# Substitutions in a minibinder against a CoA-binding domain protein

The target was a CoA-binding domain-containing protein from Eubacteriales, possibly a single domain of the full protein.

Target sequence: MNIGELMKLKNWVVIGDVSNETKYANEILNKFKLKGYMVSGIHPKGGKGIYTNLKEVPYNIEAIDLCINAKYGIEFLKEAKELGIKNVLIQPGAESDEILKYCKENSINAIENCALIQLNHI

Starting binder sequence: MTPEERALAYFLNGEALKLYDEVMEALAKLHDENISEEERERILELVLGIVIFFMDAQEARQKFSPELLEVLDRITIAFGREEIKDN

Co-folded model of the target and the binder:
Amino acid sequence: MNIGELMKLKNWVVIGDVSNETKYANEILNKFKLKGYMVSGIHPKGGKGIYTNLKEVPYNIEAIDLCINAKYGIEFLKEAKELGIKNVLIQPGAESDEILKYCKENSINAIENCALIQLNHI
Amino acid sequence: MTPEERALAYFLNGEALKLYDEVMEALAKLHDENISEEERERILELVLGIVIFFMDAQEARQKFSPELLEVLDRITIAFGREEIKDN
Repeated sequence: MNIGELMKLKNWVVIGDVSNETKYANEILNKFKLKGYMVSGIHPKGGKGIYTNLKEVPYNIEAIDLCINAKYGIEFLKEAKELGIKNVLIQPGAESDEILKYCKENSINAIENCALIQLNHI
Repeated sequence: MTPEERALAYFLNGEALKLYDEVMEALAKLHDENISEEERERILELVLGIVIFFMDAQEARQKFSPELLEVLDRITIAFGREEIKDN
């Protein structure tokens, strides 16, 4: 599945510092919502309207936008495997050798690309 | 002059690489071991403002040169990469 096909999936989560209006992950979450995606924010610390894990999200998650430091991102990908979530868009800076290896070994389709750039084209 | 107005002035004058150089110089200050958290936040907010300004200018982006559009994409990627280190 290429980036174009990935962006056609409609049910997403954004994992990152989504509650802070001065942060990259917040802009990504807002742009997904503006473009009509079913999307929720996830952060380890939670917040109003922000989940702390993938299992709390009340819809079937088709794809994850991974926008958090890799030391946290790897744990979310382990949860994704357990839930059968098979698509991850990895933001520049969120990747690591461990994350990429984990996705490859567990049949998770991992694409490294910028969500803001892709959403701006839609 | 606001950062957004300066960025627009670079665009109108065809100086995309000068804009890139100034943004990358600002981002490079994030690696100074003596940088305060306040100054770090200021730099990140400034660069994000430029990114948002040009992302939201959809109609004007259709008139941007391919060179300028590539520069703006590179700035967006560089900003995201620097910010994610903190999350």

The site on the target combined helices and loops. Tyr24 lay on one side, next to Thr22 and Lys23. Loops running from Cys67 to Asn69 and from Gln91 to Glu95 supplied more of the surface, and a helix presented Leu116, Ile117 and Asn120. The 87-residue minibinder met this site mainly through its third and fifth helices.

All structures and outcomes here were computed, and experiments might show something different.

## L48F

Following L48F, predicted binding to the target was enhanced. The binder's Leu48, in helix 3, rested against target Thr22, and phenylalanine kept that partner, perhaps covering the loop better with its broad ring. Elsewhere, binder Glu83 gained a salt bridge to target Lys23 but stopped packing against Tyr24, and binder Glu45 left target Thr22. This variant became the running best.

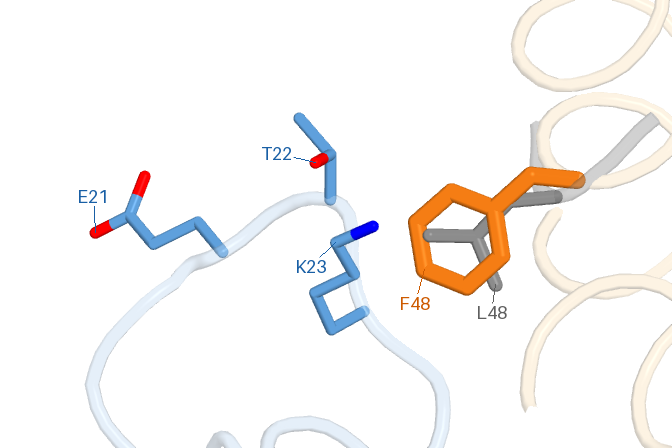
L48F beside target Glu21, Thr22 and Lys23, with the old side chain in gray, the new one in orange and target residues in blue. Only one of the repeated predictions is pictured each time, with dashes for its possible hydrogen bonds; the discussion ignores those that don't recur across predictions.

## F79Q and K85E

The binder bearing F79Q and K85E was predicted to stick to the target less well than the running best. In helix 5, Phe79 had leaned on target Tyr24, while Lys85 grazed target Asn69. Neither replacement could be placed reliably. Lost aromatic packing or the reversed charge might have been responsible, and the pair was not kept.

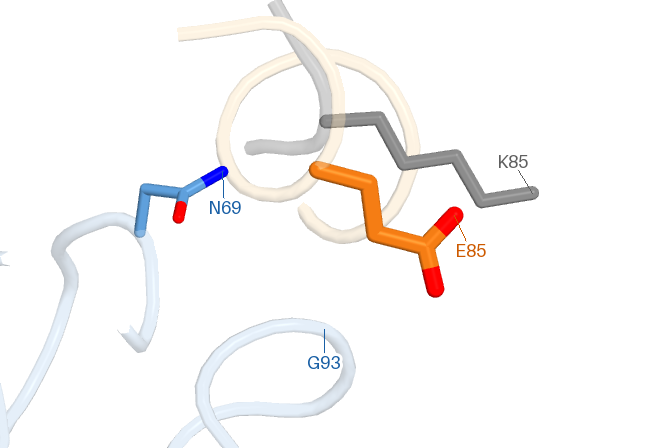
K85E with target Asn69 and Gly93.

## G80H

The computed effect of G80H on binding was unfavorable. Gly80, in binder helix 5, only skimmed target Tyr24 and Pro92, whereas histidine pressed against both and reached Cys67 and Gln91. Among other shifts, binder Thr76 moved from target Leu116 to Tyr24, and binder Glu83 lost its salt bridge to target Lys23 while binder Asp56 gained one to target Lys31. These mixed changes did not clearly explain the decline, and the running best stood.

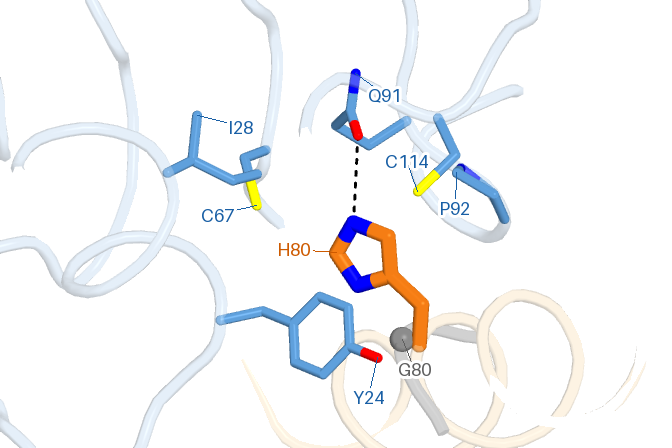
G80H among target Tyr24, Cys67, Gln91 and Pro92.

## I84E

Relative to the running best, I84E greatly weakened the modelled association. Ile84, late in binder helix 5, had nestled among target Tyr24, Cys67, Ile68, Gly93 and Ala94. The glutamate variant gave no dependable pose. A carboxylate in that largely nonpolar setting would probably have to shed water with little compensation, and isoleucine stayed.

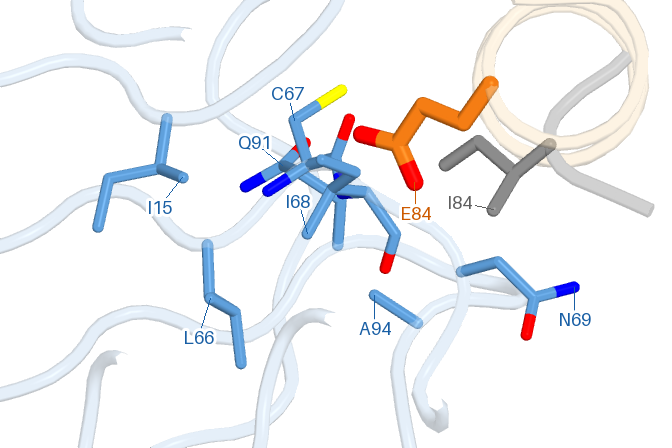
I84E laid onto the earlier design's pose, near target Cys67, Ile68, Asn69 and Ala94.

## Q58S and G80R

Following Q58S and G80R, predicted binding was sharply reduced. Gln58, in binder helix 4, had hydrogen-bonded to target Asn120, and binder Gly80 lay close to target Tyr24 and Pro92. The new arrangement was uncertain. Serine may have been too short for the hydrogen bond, or arginine too long and charged for its space. Neither was retained.

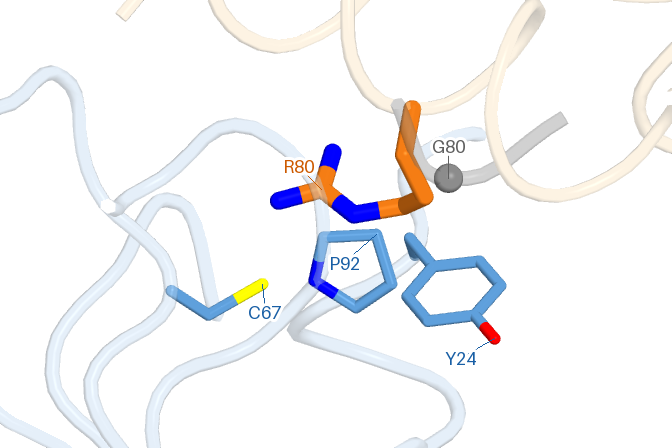
G80R with target Tyr24, Cys67 and Pro92.

## G80Q and E83K

The binder bearing G80Q and E83K was expected to hold the target far less well than the running best. Glu83, in helix 5, had formed a salt bridge with target Lys23 and a hydrogen bond to the Tyr24 backbone. No trustworthy pose emerged, but lysine would plausibly have turned that attraction into repulsion. Glutamine in place of the small Gly80 could also have contributed, and both were set aside.

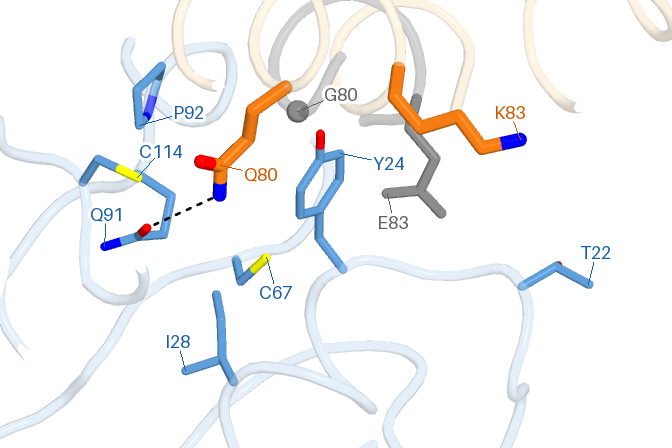
G80Q and E83K near target Thr22, Tyr24, Gln91 and Pro92.

## Q58M and I77S

The predicted effect of Q58M with I77S was strongly unfavorable. Ile77, in binder helix 5, had lain against target Pro92 and Ile117, a nonpolar surface that serine would cover poorly. Methionine, meanwhile, lacked the amide with which binder Gln58 could hydrogen-bond to target Asn120. With the pose unresolved, either loss remained a possible cause, and the running best was unchanged.

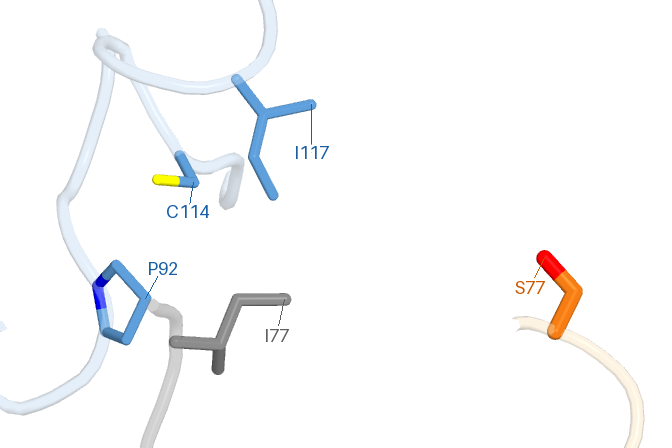
I77S laid onto the earlier design's pose, beside target Pro92, Cys114 and Ile117.

## N87I

Relative to the running best, N87I left the predicted association about the same. The binder's terminal Asn87 made only glancing contacts with target Asp17, Cys67, Ile68, Asn69 and Tyr72, and isoleucine merely brushed Asn69. A hydrophobic side chain apparently found little to bury itself against on this loop, and it was not adopted.

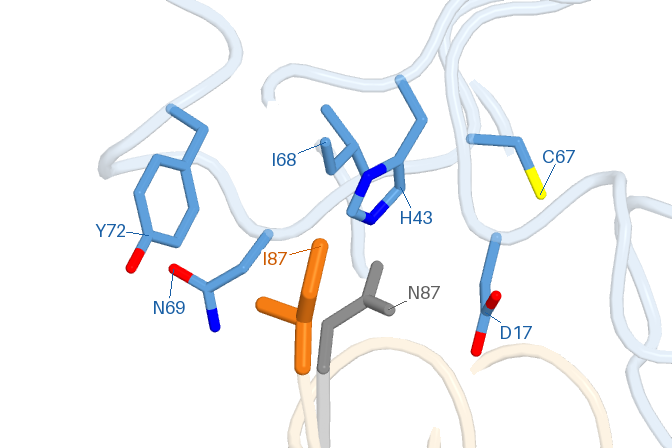
N87I with target Asp17, Ile68, Asn69 and Tyr72.

## R61V

Following R61V, computed binding was reduced. Arg61, in binder helix 4, just reached target Asn120, while valine made no lasting contact with the target. So faint a contact hardly explained the result, especially as packing was gained elsewhere. The lost charge or valine's low helix propensity may have mattered, and arginine was retained.

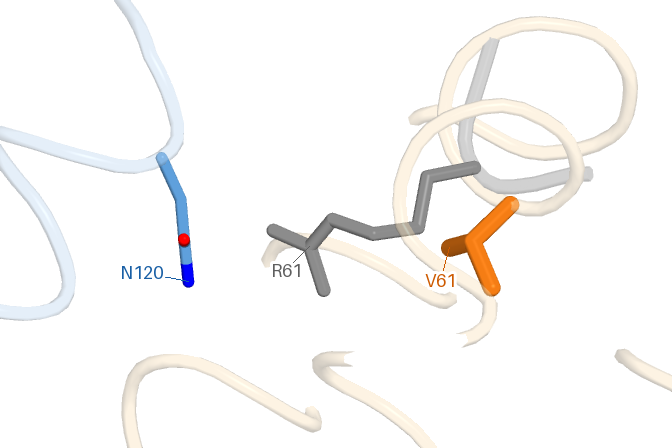
R61V beside target Asn120.

## T76K

The binder bearing T76K was predicted to stick far less well than the running best. Thr76, in helix 5, had sat against target Leu116, and the lysine variant could not be positioned with confidence. A long, charged side chain probably fitted poorly where a compact one had met a nonpolar surface, so threonine remained.

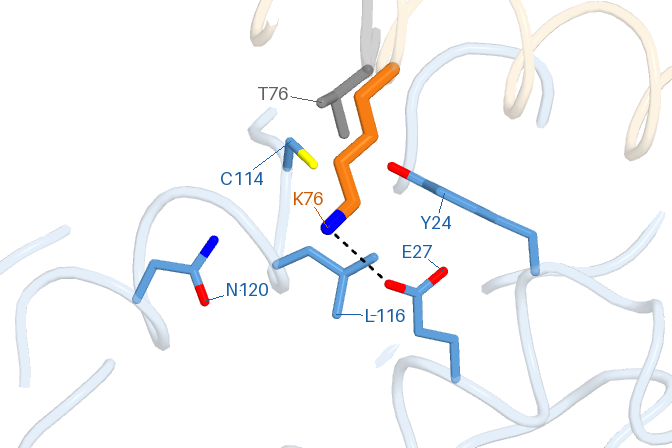
T76K among target Tyr24, Glu27, Leu116 and Asn120.

## L68A and G80H

The modelled effect of L68A with G80H was favorable. Binder His80 filled space against target Tyr24, Gln91 and Pro92, and binder Thr76 traded target Leu116 for Tyr24 and Ile117. The binder's position 68, in helix 5, had no persistent target contact as either leucine or alanine.

G80H alone had fared worse on the same background, so L68A made the difference in this pairing. The contacts did not show why, although a smaller residue might have let the helix settle differently around the histidine. Both substitutions joined L48F in the running best.

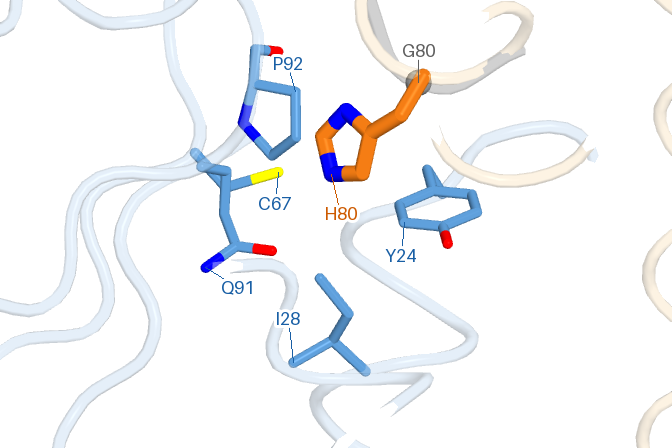
G80H with target Tyr24, Ile28, Cys67, Gln91 and Pro92.

## R81M and I84V

Relative to the running best, R81M with I84V greatly weakened the predicted association. Arg81, in binder helix 5, had lain along target Pro92 and formed a salt bridge with Glu95, while binder Ile84 contacted target Cys67, Ile68, Gly93 and Ala94. The variant had no well-defined pose. Removing the charge, trimming the hydrophobic side chain or both could have loosened the hold on these loops, and neither change was kept.

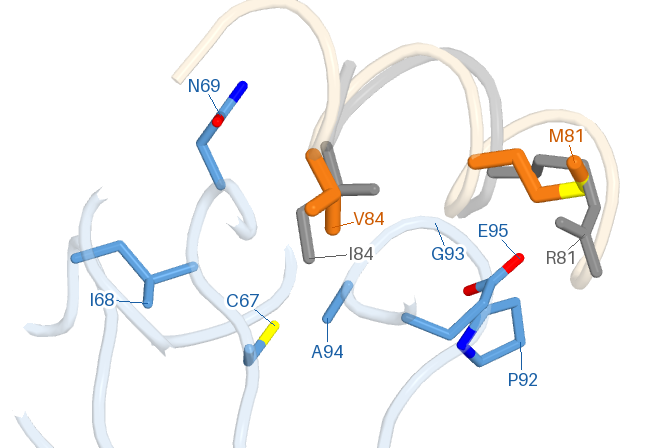
R81M and I84V near target Cys67, Ile68, Pro92 and Glu95.

## R61V and I77F

Following R61V and I77F, predicted binding fell steeply. Binder Arg61 had lightly touched target Asn120, and binder Ile77 had fitted against target Pro92 and Ile117; where their replacements sat was unclear. The ring may have been too bulky, but R61V had already been unfavorable alone on an earlier background, so the loss could not be assigned wholly to I77F. The pair was dropped.

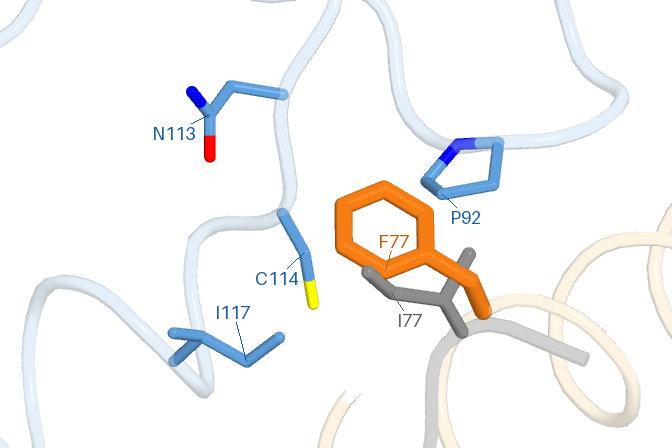
I77F with target Pro92, Asn113, Cys114 and Ile117.

## F48Y

The binder bearing F48Y was expected to bind less well than the running best. Phe48 by now covered target Thr22, Lys23 and Tyr24, and tyrosine kept Thr22 and Tyr24 but lost Lys23. Its hydroxyl gained no evident hydrogen bond and may have displaced the ring. Phenylalanine stayed.

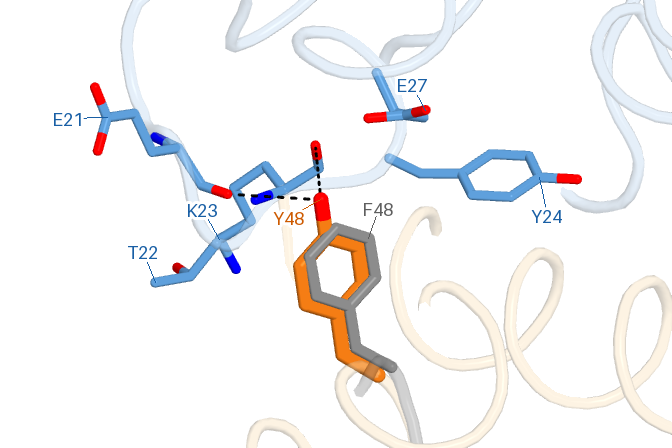
F48Y beside target Thr22, Lys23 and Tyr24.

## F79S and N87Q

The computed effect of F79S with N87Q was strongly favorable. Binder Ser79 preserved the contact that phenylalanine had made with target Tyr24 and added a hydrogen bond to it. At the binder's terminus, Asn87 had hydrogen-bonded to target Lys23, whereas Gln87 made backbone-mediated hydrogen bonds with target Asn69 and Lys71.

Binder Ile84 also gained a hydrogen bond from its backbone to target Asn69, and binder Glu45 and Arg81 picked up target Thr22 and Gly93, respectively. Helix 5 may have seated more closely against the loops, though this variant alone could not apportion the credit. Both substitutions were carried forward.

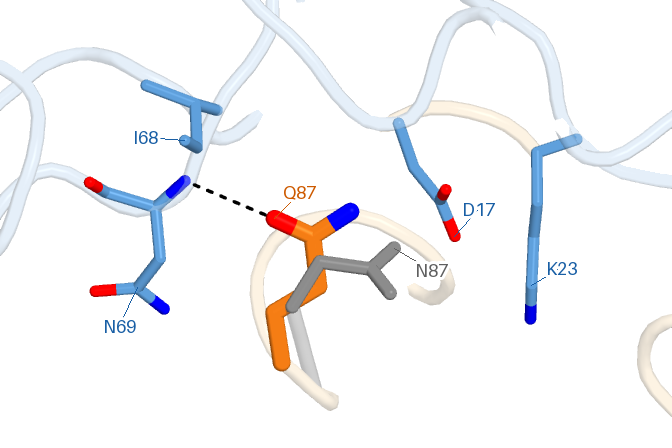
N87Q with target Asp17, Lys23, Ile68 and Asn69.

## Q87N

Relative to the running best, Q87N did not appreciably alter the modelled association. The restored asparagine gave up the terminal hydrogen bonds and only grazed target Asn69, Lys71 and Tyr72. New hydrogen bonds, from binder His80 to the target Pro92 backbone and from the binder Lys85 backbone to target Asn69, may have compensated. Because this variant kept Ser79 without Gln87, it pointed to F79S as the main source of the preceding gain. The running best retained glutamine.

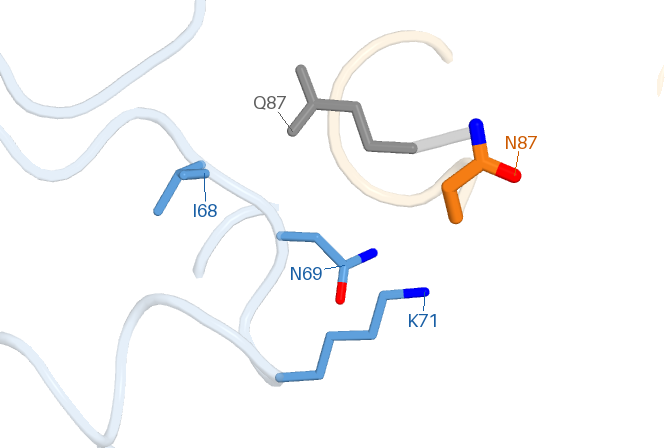
Q87N beside target Ile68, Asn69 and Lys71.

## R61H and H80W

Following R61H and H80W, predicted binding was greatly reduced. Binder Trp80 kept histidine's target partners, Tyr24, Gln91 and Pro92, and added Ile28, Cys67, Cys114 and Leu116. However, binder Asp73 and Ile77 both lost target Ile117, and binder Ile84 lost target Ile68, as though the indole had wedged helix 5 away. Binder His61 also lacked arginine's light contact with target Asn120 and may have shared the blame. Neither was adopted.

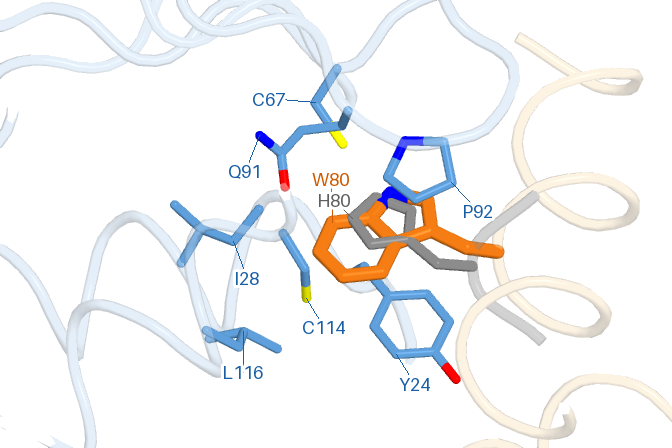
H80W among target Tyr24, Ile28, Pro92, Cys114 and Leu116.

## F48K and D73E

The binder bearing F48K and D73E was predicted to stick less well than the running best. Lys48 still lay against target Thr22, Lys23 and Tyr24, and Glu73, in binder helix 5, met target Ile117 as aspartate had. The unchanged partners offered no explanation, although placing a positive charge near target Lys23 was one possible cost. The pair was not kept.

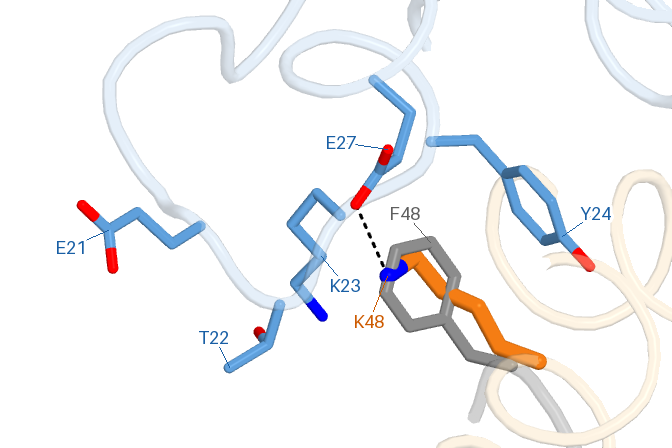
F48K with target Thr22, Lys23, Tyr24 and Glu27.

## The design with L48F, L68A, F79S, G80H and N87Q

The best design overall carried these five substitutions. It was predicted to bind far better than the start, and its interface was modelled with confidence.

Final binder sequence: MTPEERALAYFLNGEALKLYDEVMEALAKLHDENISEEERERILELVFGIVIFFMDAQEARQKFSPEALEVLDRITIASHREEIKDQ

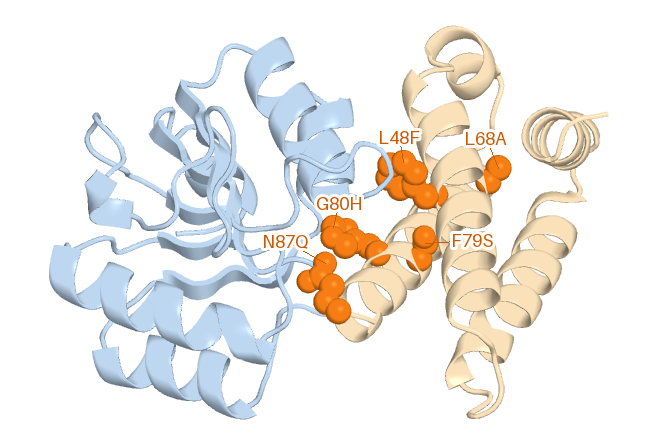
The whole final complex, with the target in pale blue, the binder in pale orange and side chains that differ from the start as orange spheres.

## What the target wanted from a binder

The predictions favored a binder that surrounded target Tyr24 with well-sized side chains: phenylalanine at 48, a small hydrogen-bonding serine at 79, and histidine at 80, which helped when accompanied by alanine at 68. Along helix 5, they favored a compact Thr76, an aliphatic Ile77 against target Pro92 and Ile117, and a hydrophobic Ile84 between the target loops bearing Cys67 and Gly93.

They also supported keeping the binder's Gln58 and Arg61 near target Asn120, Arg81 by the target's Pro92 loop, and Glu83 by target Lys23, although the evidence for positions 58, 77, 81 and 83 came only from paired substitutions. The binder's position 87 was tolerant.

The clearest things to avoid were glutamate at 84 and lysine at 76, both charges introduced against nonpolar surface, followed by tyrosine at 48 and valine at 61. Variants with arginine, glutamine or tryptophan at 80 all fared much worse, each with a second substitution present. Touching more of the target from one position did not by itself improve predicted binding, which appeared to depend on helix 5 fitting along its length.